The target is a calcineurin-like phosphoesterase domain-containing protein from Bacteroidota, possibly a single domain of it.

Target sequence: MKKLNLLFLLAVICFSCSEEKTVKFAVCTDVHQDIIHDAPERLQTFVEHAQKEDVDFIIQLGDFCYPKTQNDGFLNVWNSFSGPKYHVLGNHDMDISSKNESMKYTGMEKSFYSFDECGFHFVVLDPNFFCGGFIFC

Starting nanobody binder (both chains are numbered sequentially): QVQLVETGGGLVQAGGSLRLSCATSGFTLSAYITGWYRQAPGKERELVASIFRSGVLAYADSVKGRFTISRDNAKNTISLEMNSLKPDDTAVYYCNIYLYDGDYYSNWGQGTQVTVSS

Co-folded model of the target and the binder:
């Protein structure tokens, strides 16, 4: 009885030695809602495919849309993804607005930040941070 | 004229079920992304479930396996079947559509209250 239980414990201990991490995410950039006329269709296709593939999160890498009420529907397409959603500021997001206005519109608390997904650590940088209010660097 | 009207809310005990219905008019339902959102007092409005134009379904993690969204294009209705309700599901539930056809249009219903007692 006790000898059998000891063999059970040893087998369980040896079994637990390996783990693989994977993360699947969809990335888009330069959607340019206010500049490129097919941006709405491109965003809807992106979000729908990301949802169909059951990705762990989606992220857009900047130049997404201006912070204006005419874009509420565009932003709602983005927000139709059921999982985590992350934003990066592009230089053209601020063409007609302040950094803070663009961040508030997309719900960004910080322009540089980090997050963890599926055991991976991701860092979002703000390339505009080092230029601090300059139009071009 | 586009209209969305939510019905089917009410008070229910934890573990109970409700079926929400969104009657739509003034547009072709299958041309839109459609969904249900909810907002609890003091919280941001959040996605509950949505149906993409292709029929791809999305569910918030908090409702997966308990809620079922459906769309009936012939009856112009969007439904949310809610089972195994929890007190945390207490919120105002909103039906929503998003226009895809080259024009951005987002429209919300008036909302229906769902209250789940412990």
């Amino acid at each position: 009885m006790k000898k059998l239980n000891l063999l059970f414990l040893l087998a369980v201990i040896c079994f637990s030695c390996s783990e693989e991490k994977t993360v699947k995410f969809a990335v888009c950039t330069d959607v340019h809602q206010d500049i490129i006329h097919d941006a709405p269709e491109r965003l809807q296709t992106f979000v729908e495919h990301a949802q169909k593939e059951d990705v762990d999160f989606i992220i857009q890498l900047g130049d997404f849309c201006y912070p204006k009420t005419q874009n509420d529907g565009f932003l709602n397409v983005w927000n139709s993804f059921s999982g985590p959603k992350y934003h990066v500021l592009g230089n053209h997001d601020m063409d007609i607005s302040s950094k803070n206005e663009s961040m508030k519109y997309t719900g960004m608390e910080k322009s540089f930040y980090s997050f963890d997904e599926c055991g991976f650590h991701f860092v979002v940088l703000d390339p505009n941070f080092f230029c601090g209010g300059f139009i071009f660097c | 004229q586009v209209q969305l009207v939510e019905t089917g809310g009410g008070l229910v005990q934890a573990g109970g079920s409700l079926r929400l219905s969104c009657a739509t008019s003034g547009f072709t339902l299958s041309a839109y992304i459609t969904g249900w959102y909810r907002q609890a007092p003091g919280k941001e409005r959040e996605l509950v479930a949505s149906i993409f134009r292709s029929g791809v379904l999305a569910y918030a993690d908090s409702v997966k396996g308990r809620f079922t969204i459906s769309r009936d294009n012939a009856k112009n209705t969007i439904s949310l079947e809610m089972n195994s309700l929890k007190p945390d599901d207490t919120a105002v539930y909103y039906c929503n559509i998003y226009l895809y056809d080259g024009d951005y249009y987002s429209n919300w219903g008036q909302g229906t209250q769902v209250t789940v007692s412990s």

Nothing here rests on a binding measurement; every structure and outcome is a prediction.

## F52N/S106T

The mutant F52N/S106T scores far below the starting design, which remains the reference, the best design so far. Binder F52, in CDR2, lies against target V47, E48, Q51 and S80, whereas S106, in CDR3, only grazes target G73 and N76. The mutant cannot be placed reliably on the target. Trading a broad ring for a small polar amide is the likelier cause, although the two mutations are not separated.

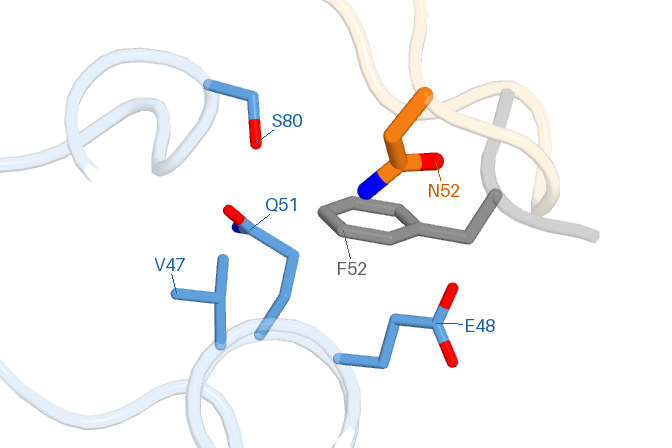
F52N beside target V47, E48, Q51 and S80, with the old side chain gray, the new one orange and target residues blue. Here and below, any dashes link polar atoms that lie close in one sampled model; the text follows the consensus of the predictions, so the two can differ.

## A58N

A58N is predicted to be severely damaging. The methyl group of this CDR2 alanine rests on target Q51, and with asparagine the model finds no dependable binding mode. The larger amide may not fit, or may be buried without a hydrogen-bonding partner.

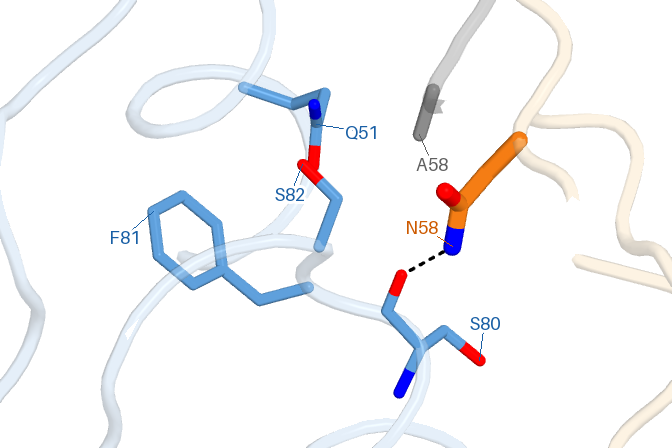
A58N with target Q51, S80, F81 and S82.

## Y100T

Y100T, in CDR3, is predicted to be tolerated, scoring about level with the reference, and is not carried forward. The tyrosine covers target P40, E41 and Q44, which threonine only brushes, and binder L47 also loses contact with target S82. Despite the surface it covers, the ring apparently contributes little.

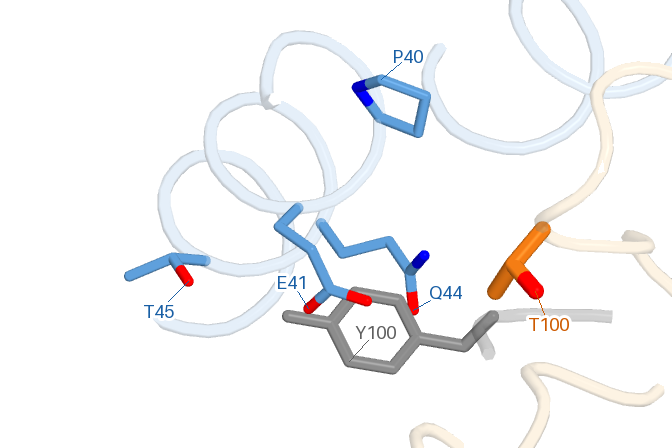
Y100T with target P40, E41, Q44 and T45.

## Y98F

Y98F scores above the reference and takes its place. The CDR3 tyrosine leans on target N76; phenylalanine keeps that contact and reaches V77 as well. The mutation removes only a hydroxyl, which suggests that a wholly nonpolar side chain sits more comfortably beside the valine of this target helix.

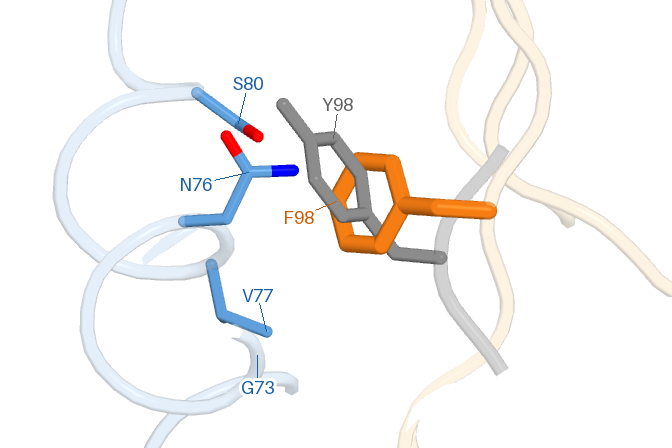
Y98F with target G73, N76, V77 and S80.

## V56Y

On the Y98F reference, V56Y is predicted to be strongly damaging. Tyrosine meets the same target residues as the CDR2 valine, Q51 and K52, but the binder shifts. Its I33 gains contact with target Q44, S50 hydrogen-bonds to the backbone of target S80, and R53 forms a salt bridge with target E41. Meanwhile, binder Y100 loses the hydrogen bonds to target Q33 and Q44 and the contact with G73 that it has in the reference. The rearrangement, more than the local fit, may be what costs.

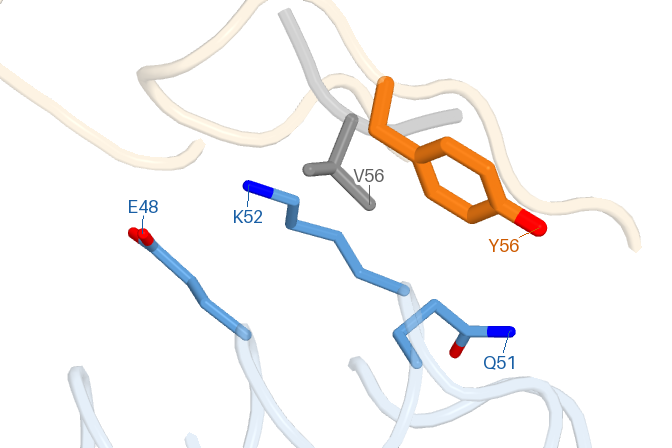
V56Y with target E48, Q51 and K52.

## V56Q/G102F

V56Q/G102F falls far below the reference. Binder V56 touches target Q51 and K52, while G102, in CDR3, has no lasting target contact. No trustworthy complex emerges for the mutant. Glutamine may pack less well than valine, or the loop may need the backbone freedom of glycine; either could account for the loss.

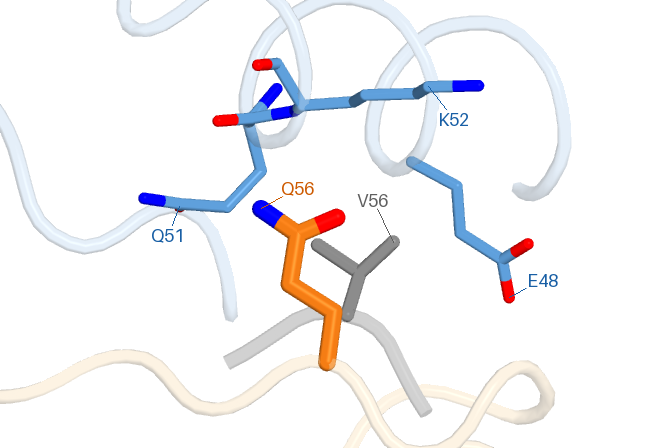
V56Q with target E48, Q51 and K52.

## Y59N/F98I

With Y59N/F98I the score is essentially unchanged, and the reference stays. Binder residue 59, in CDR2, hydrogen-bonds to target S82 through its backbone, so the bond survives the new side chain. Isoleucine at 98 touches target N76 and V77 just as phenylalanine does, suggesting that nonpolar bulk matters more here than aromaticity. Elsewhere, binder Y100 gives up its bonds to target Q33 and Q44, while I33, R53 and S54 gain contacts with target Q44, E41 and E48, respectively. Since V56Y loses the same Y100 bonds, their loss alone seems not to explain its poor score.

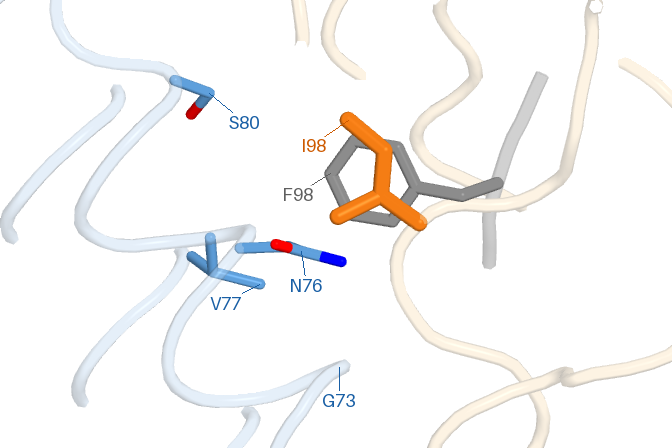
F98I with target G73, N76, V77 and S80.

## Y32L/V56Y

Y32L/V56Y is predicted to be advantageous and becomes the reference. In CDR1, Y32 has no persistent target contact, but leucine settles against target P40 and hydrogen-bonds through its backbone to Q44. Y56 keeps the valine's contacts with target Q51 and K52. The binder repositions: F98 leaves target N76 for P40 and G73, N96 hydrogen-bonds to N76, and Y100 withdraws from the target.

Because V56Y alone is damaging, Y32L makes the difference on this background. Leucine's compact, nonpolar side chain probably suits the proline ring and lets CDR1 approach the helix.

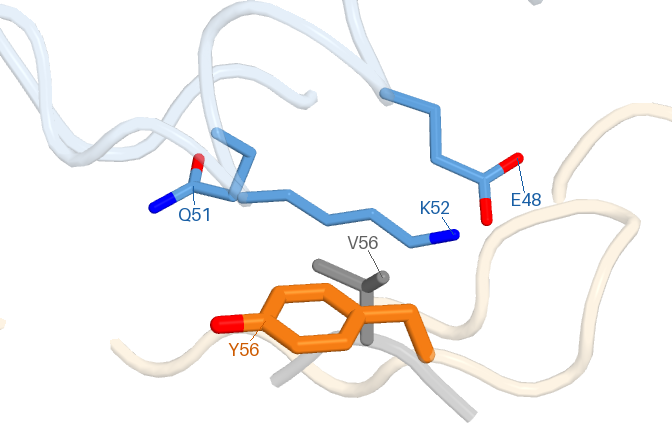
V56Y, in the Y32L/V56Y mutant, with target E48, Q51 and K52.

## L32G/Y56R

L32G/Y56R scores far below the new reference, and its position on the target is uncertain. Glycine removes the binder side chain that covers target P40. Arginine replaces the ring lying on target Q51 and K52 and brings a positive charge near that lysine. Both are plausible liabilities, and their shares are unknown.

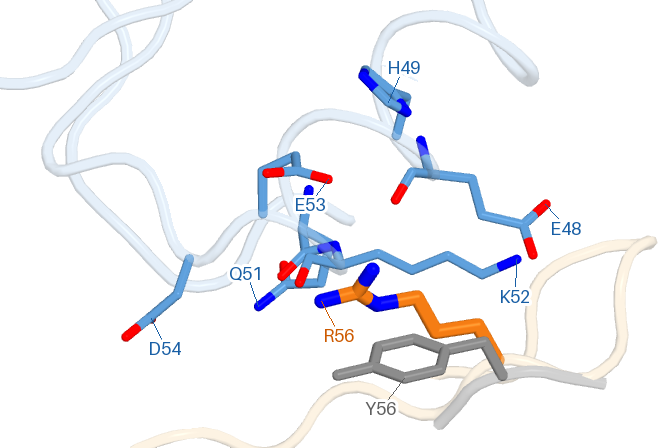
Y56R, with the mutant laid onto the earlier design's pose, near target E48, Q51, K52 and E53.

## L32S/Y100W

Heavy damage is predicted for L32S/Y100W, which yields no convincing complex. Binder L32 contacts target P40 and Q44, whereas Y100 no longer engages the target steadily. Serine could in principle keep the backbone bond to Q44 but offers little nonpolar surface to P40. That reading fits the glycine mutant too, though the bulky tryptophan may also interfere.

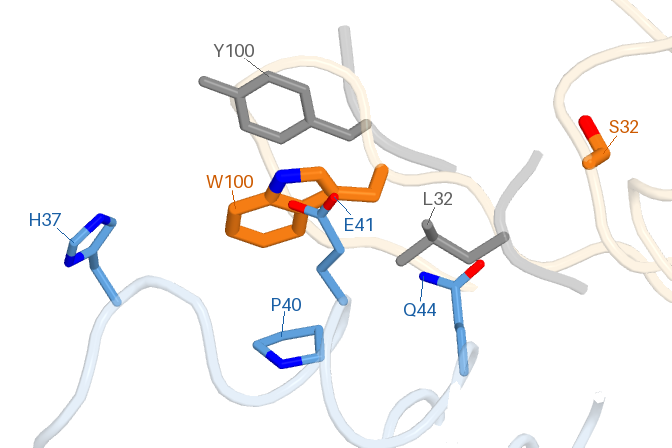
L32S/Y100W with target H37, P40, E41 and Q44.

## Y104W

The CDR3 mutation Y104W leaves the design far below the reference. The tyrosine lies on target P40 and E41 and hydrogen-bonds to E41 and the backbone of H37. Tryptophan keeps P40 but turns toward target G73, F74 and V77, abandoning those bonds. Binder L32 and N96 also lose their hydrogen bonds to target Q44 and N76. The added nonpolar contact apparently cannot repay the disrupted polar network.

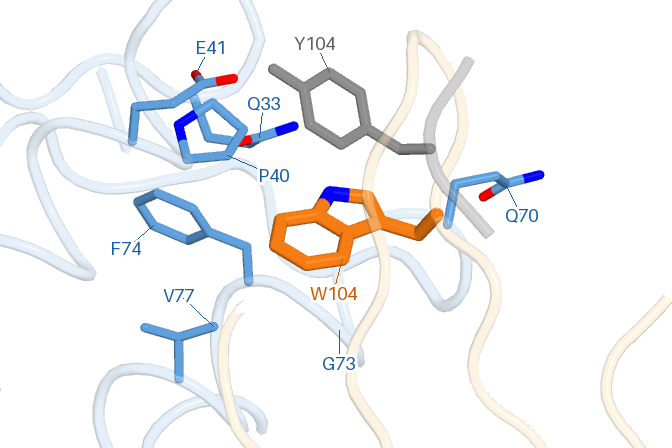
Y104W with target P40, E41, G73, F74 and V77.

## I33H/Y100F

I33H/Y100F is predicted to be very damaging. Binder I33, in CDR1, nestles against target V77 and S80; histidine instead hydrogen-bonds to Q44. Neither ring at position 100 holds a steady contact. The binder shifts, gaining a salt bridge from R53 to target E48 but losing the L32 and N96 hydrogen bonds and the contact of F98 with target P40. Loss of isoleucine's nonpolar fit is the more natural explanation, although it is not tested alone.

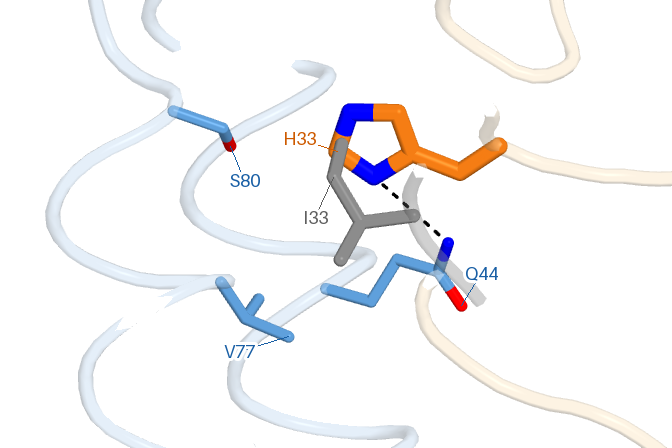
I33H with target Q44, V77 and S80.

## S50Q/F52G

S50Q/F52G also changes CDR2, and scores far below the reference. Binder S50 hydrogen-bonds to the backbone of target S80, and F52 spans V47, E48, Q51 and S80. The mutant has no well-defined docking position. Glycine would leave a gap where the ring lies, and glutamine may be too long to reproduce serine's close bond.

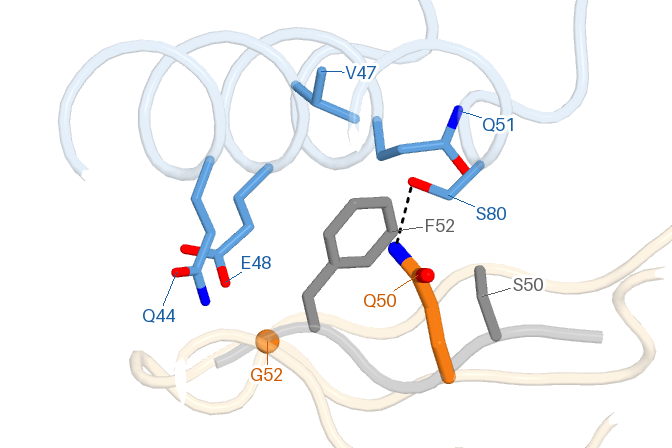
S50Q/F52G with target Q44, V47, E48, Q51 and S80.

## S50D/N96D

For S50D/N96D the predicted damage is large. Binder S50 and the CDR3 residue N96 hydrogen-bond to the target's S80 backbone and N76, respectively, but neither aspartate keeps a stable contact. The binder moves, and its L47, Y56 and Y104 lose interactions with target S80, K52 and H37. A charged aspartate cannot donate a side-chain hydrogen bond and is costly to bury, which may explain why both sites disengage.

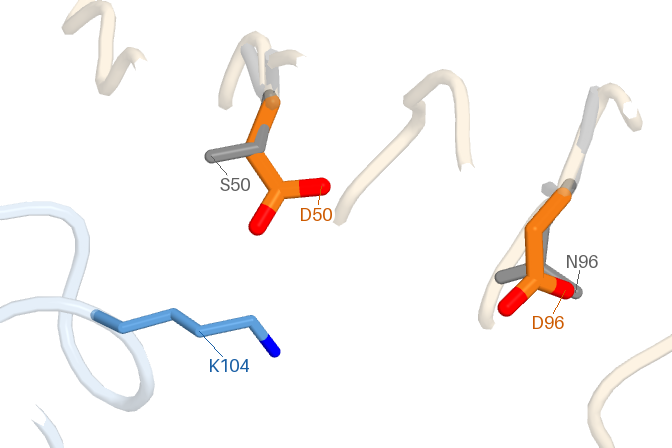
S50D/N96D, with the old binder laid onto the new pose, and target K104.

## R53G

R53G scores well below the reference, a large drop. This CDR2 arginine only skims target E41, Q44 and E48, and glycine still skims the latter two, so the direct contacts explain little. Binder L32 does lose its backbone bond to target Q44, and F98 its contact with target F74. Arginine may supply longer-range attraction to the glutamates, or glycine may loosen the loop.

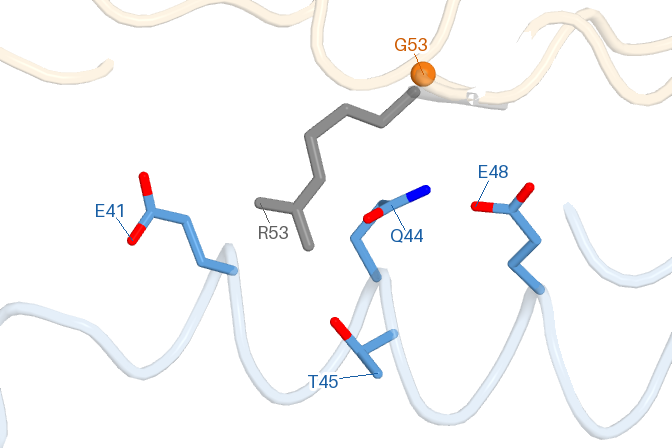
R53G with target E41, Q44, T45 and E48.

## F52Y/Y56L

F52Y/Y56L is predicted to be highly damaging, although the contacts change little. Binder Y52 still lies on target V47, E48 and Q51, and exchanges packing against S80 for a hydrogen bond to its backbone. L56 retains target Q51 and K52, while binder W108 loses target N76. Burying a hydroxyl could cost more than its bond returns, but these contacts do not settle the cause.

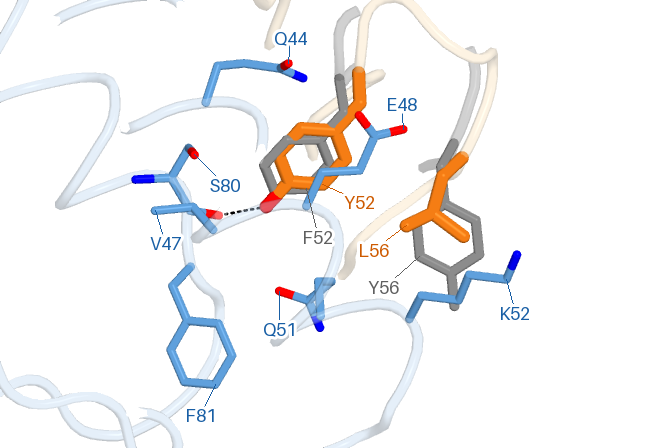
F52Y/Y56L with target V47, E48, Q51, K52 and S80.

## R53P/N96L

R53P/N96L lands far below the reference, without a credible modelled complex. Proline removes the binder's positive charge near target E41 and E48 and constrains the CDR2 backbone. Leucine cannot make the side-chain hydrogen bond that binder N96 forms with target N76. Either loss could be responsible.

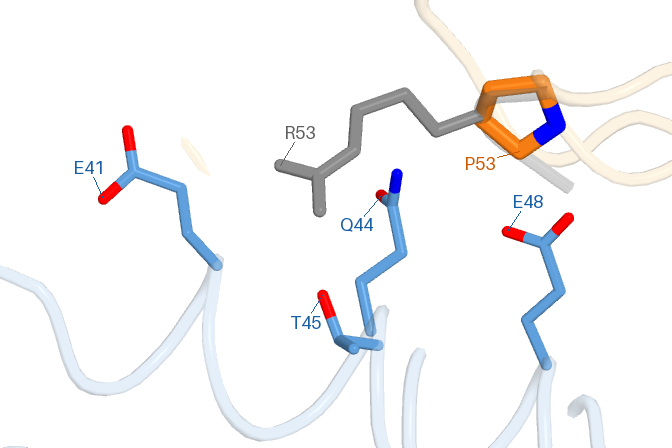
R53P with target E41, Q44, T45 and E48.

## Y56L/S106F

Y56L/S106F scores above the reference and replaces it. Binder L56 keeps target Q51 and K52 and adds E48. Where S106 barely reaches target G73, phenylalanine spreads over D72, G73 and N76; glycine, having no side chain, leaves a flat patch well suited to a ring. Binder L32 gains packing on target E41 and Q44, framework Y37 hydrogen-bonds to the backbone of target N79, and W108 loses target N76.

Y56L also occurs in the damaging F52Y/Y56L mutant, which points toward S106F as the benefit here and F52Y as the liability there. None of the three is tested alone, so this remains an inference.

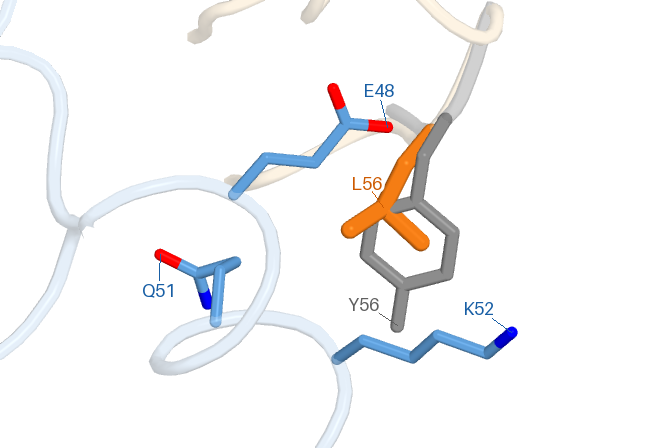
Y56L with target E48, Q51 and K52.

## What the target favors

The best design overall carries Y32L/V56L/Y98F/S106F and scores far above the start, with a confidently predicted interface.

Final sequence: QVQLVETGGGLVQAGGSLRLSCATSGFTLSALITGWYRQAPGKERELVASIFRSGLLAYADSVKGRFTISRDNAKNTISLEMNSLKPDDTAVYYCNIFLYDGDYYFNWGQGTQVTVSS

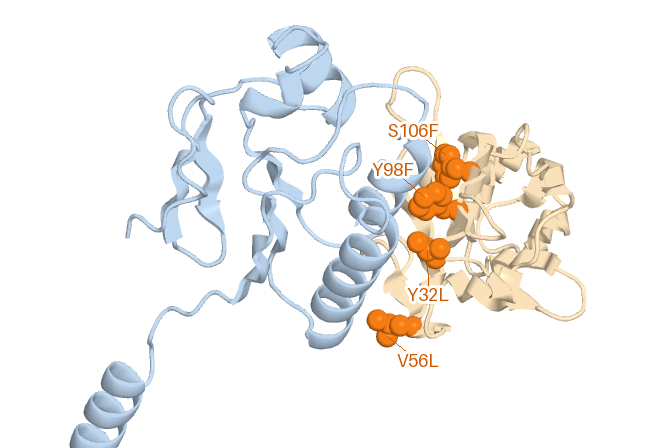
The whole final complex, with the target pale blue, the binder pale orange and side chains that differ from the start as orange spheres.

The predictions favor nonpolar side chains laid across two helical stretches of the target, P40 to K52 and D72 to S80. On the first, binder L32 covers P40, E41 and Q44, and L56 rests on E48, Q51 and K52, with a small alanine at 58 beside Q51. Binder F52 bridges the two stretches. On the second, I33 meets V77 and S80, F106 covers D72, G73 and N76, and position 98 prefers a nonpolar side chain, with isoleucine appearing comparable to phenylalanine in an earlier design.

Polar groups are favored at particular sites: binder S50 at the target's S80 backbone, N96 and Y37 at N76, and R53 and S54 near Q44 and E48. Tyrosine is preferred at binder position 104, beside target P40 and E41, whereas the ring at 100 appears dispensable in the starting design.

The predictions most directly argue against asparagine at binder position 58, glycine at 53 and tryptophan at 104. Paired mutations also caution against shrinking L32 or F52, making I33 or F52 more polar, and placing acids at 50 and 96. Position 56 depends on its context, with tyrosine damaging alone yet acceptable alongside L32. Throughout, a new hydrogen bond or salt bridge is no assurance of better predicted binding if the surrounding fit is disturbed.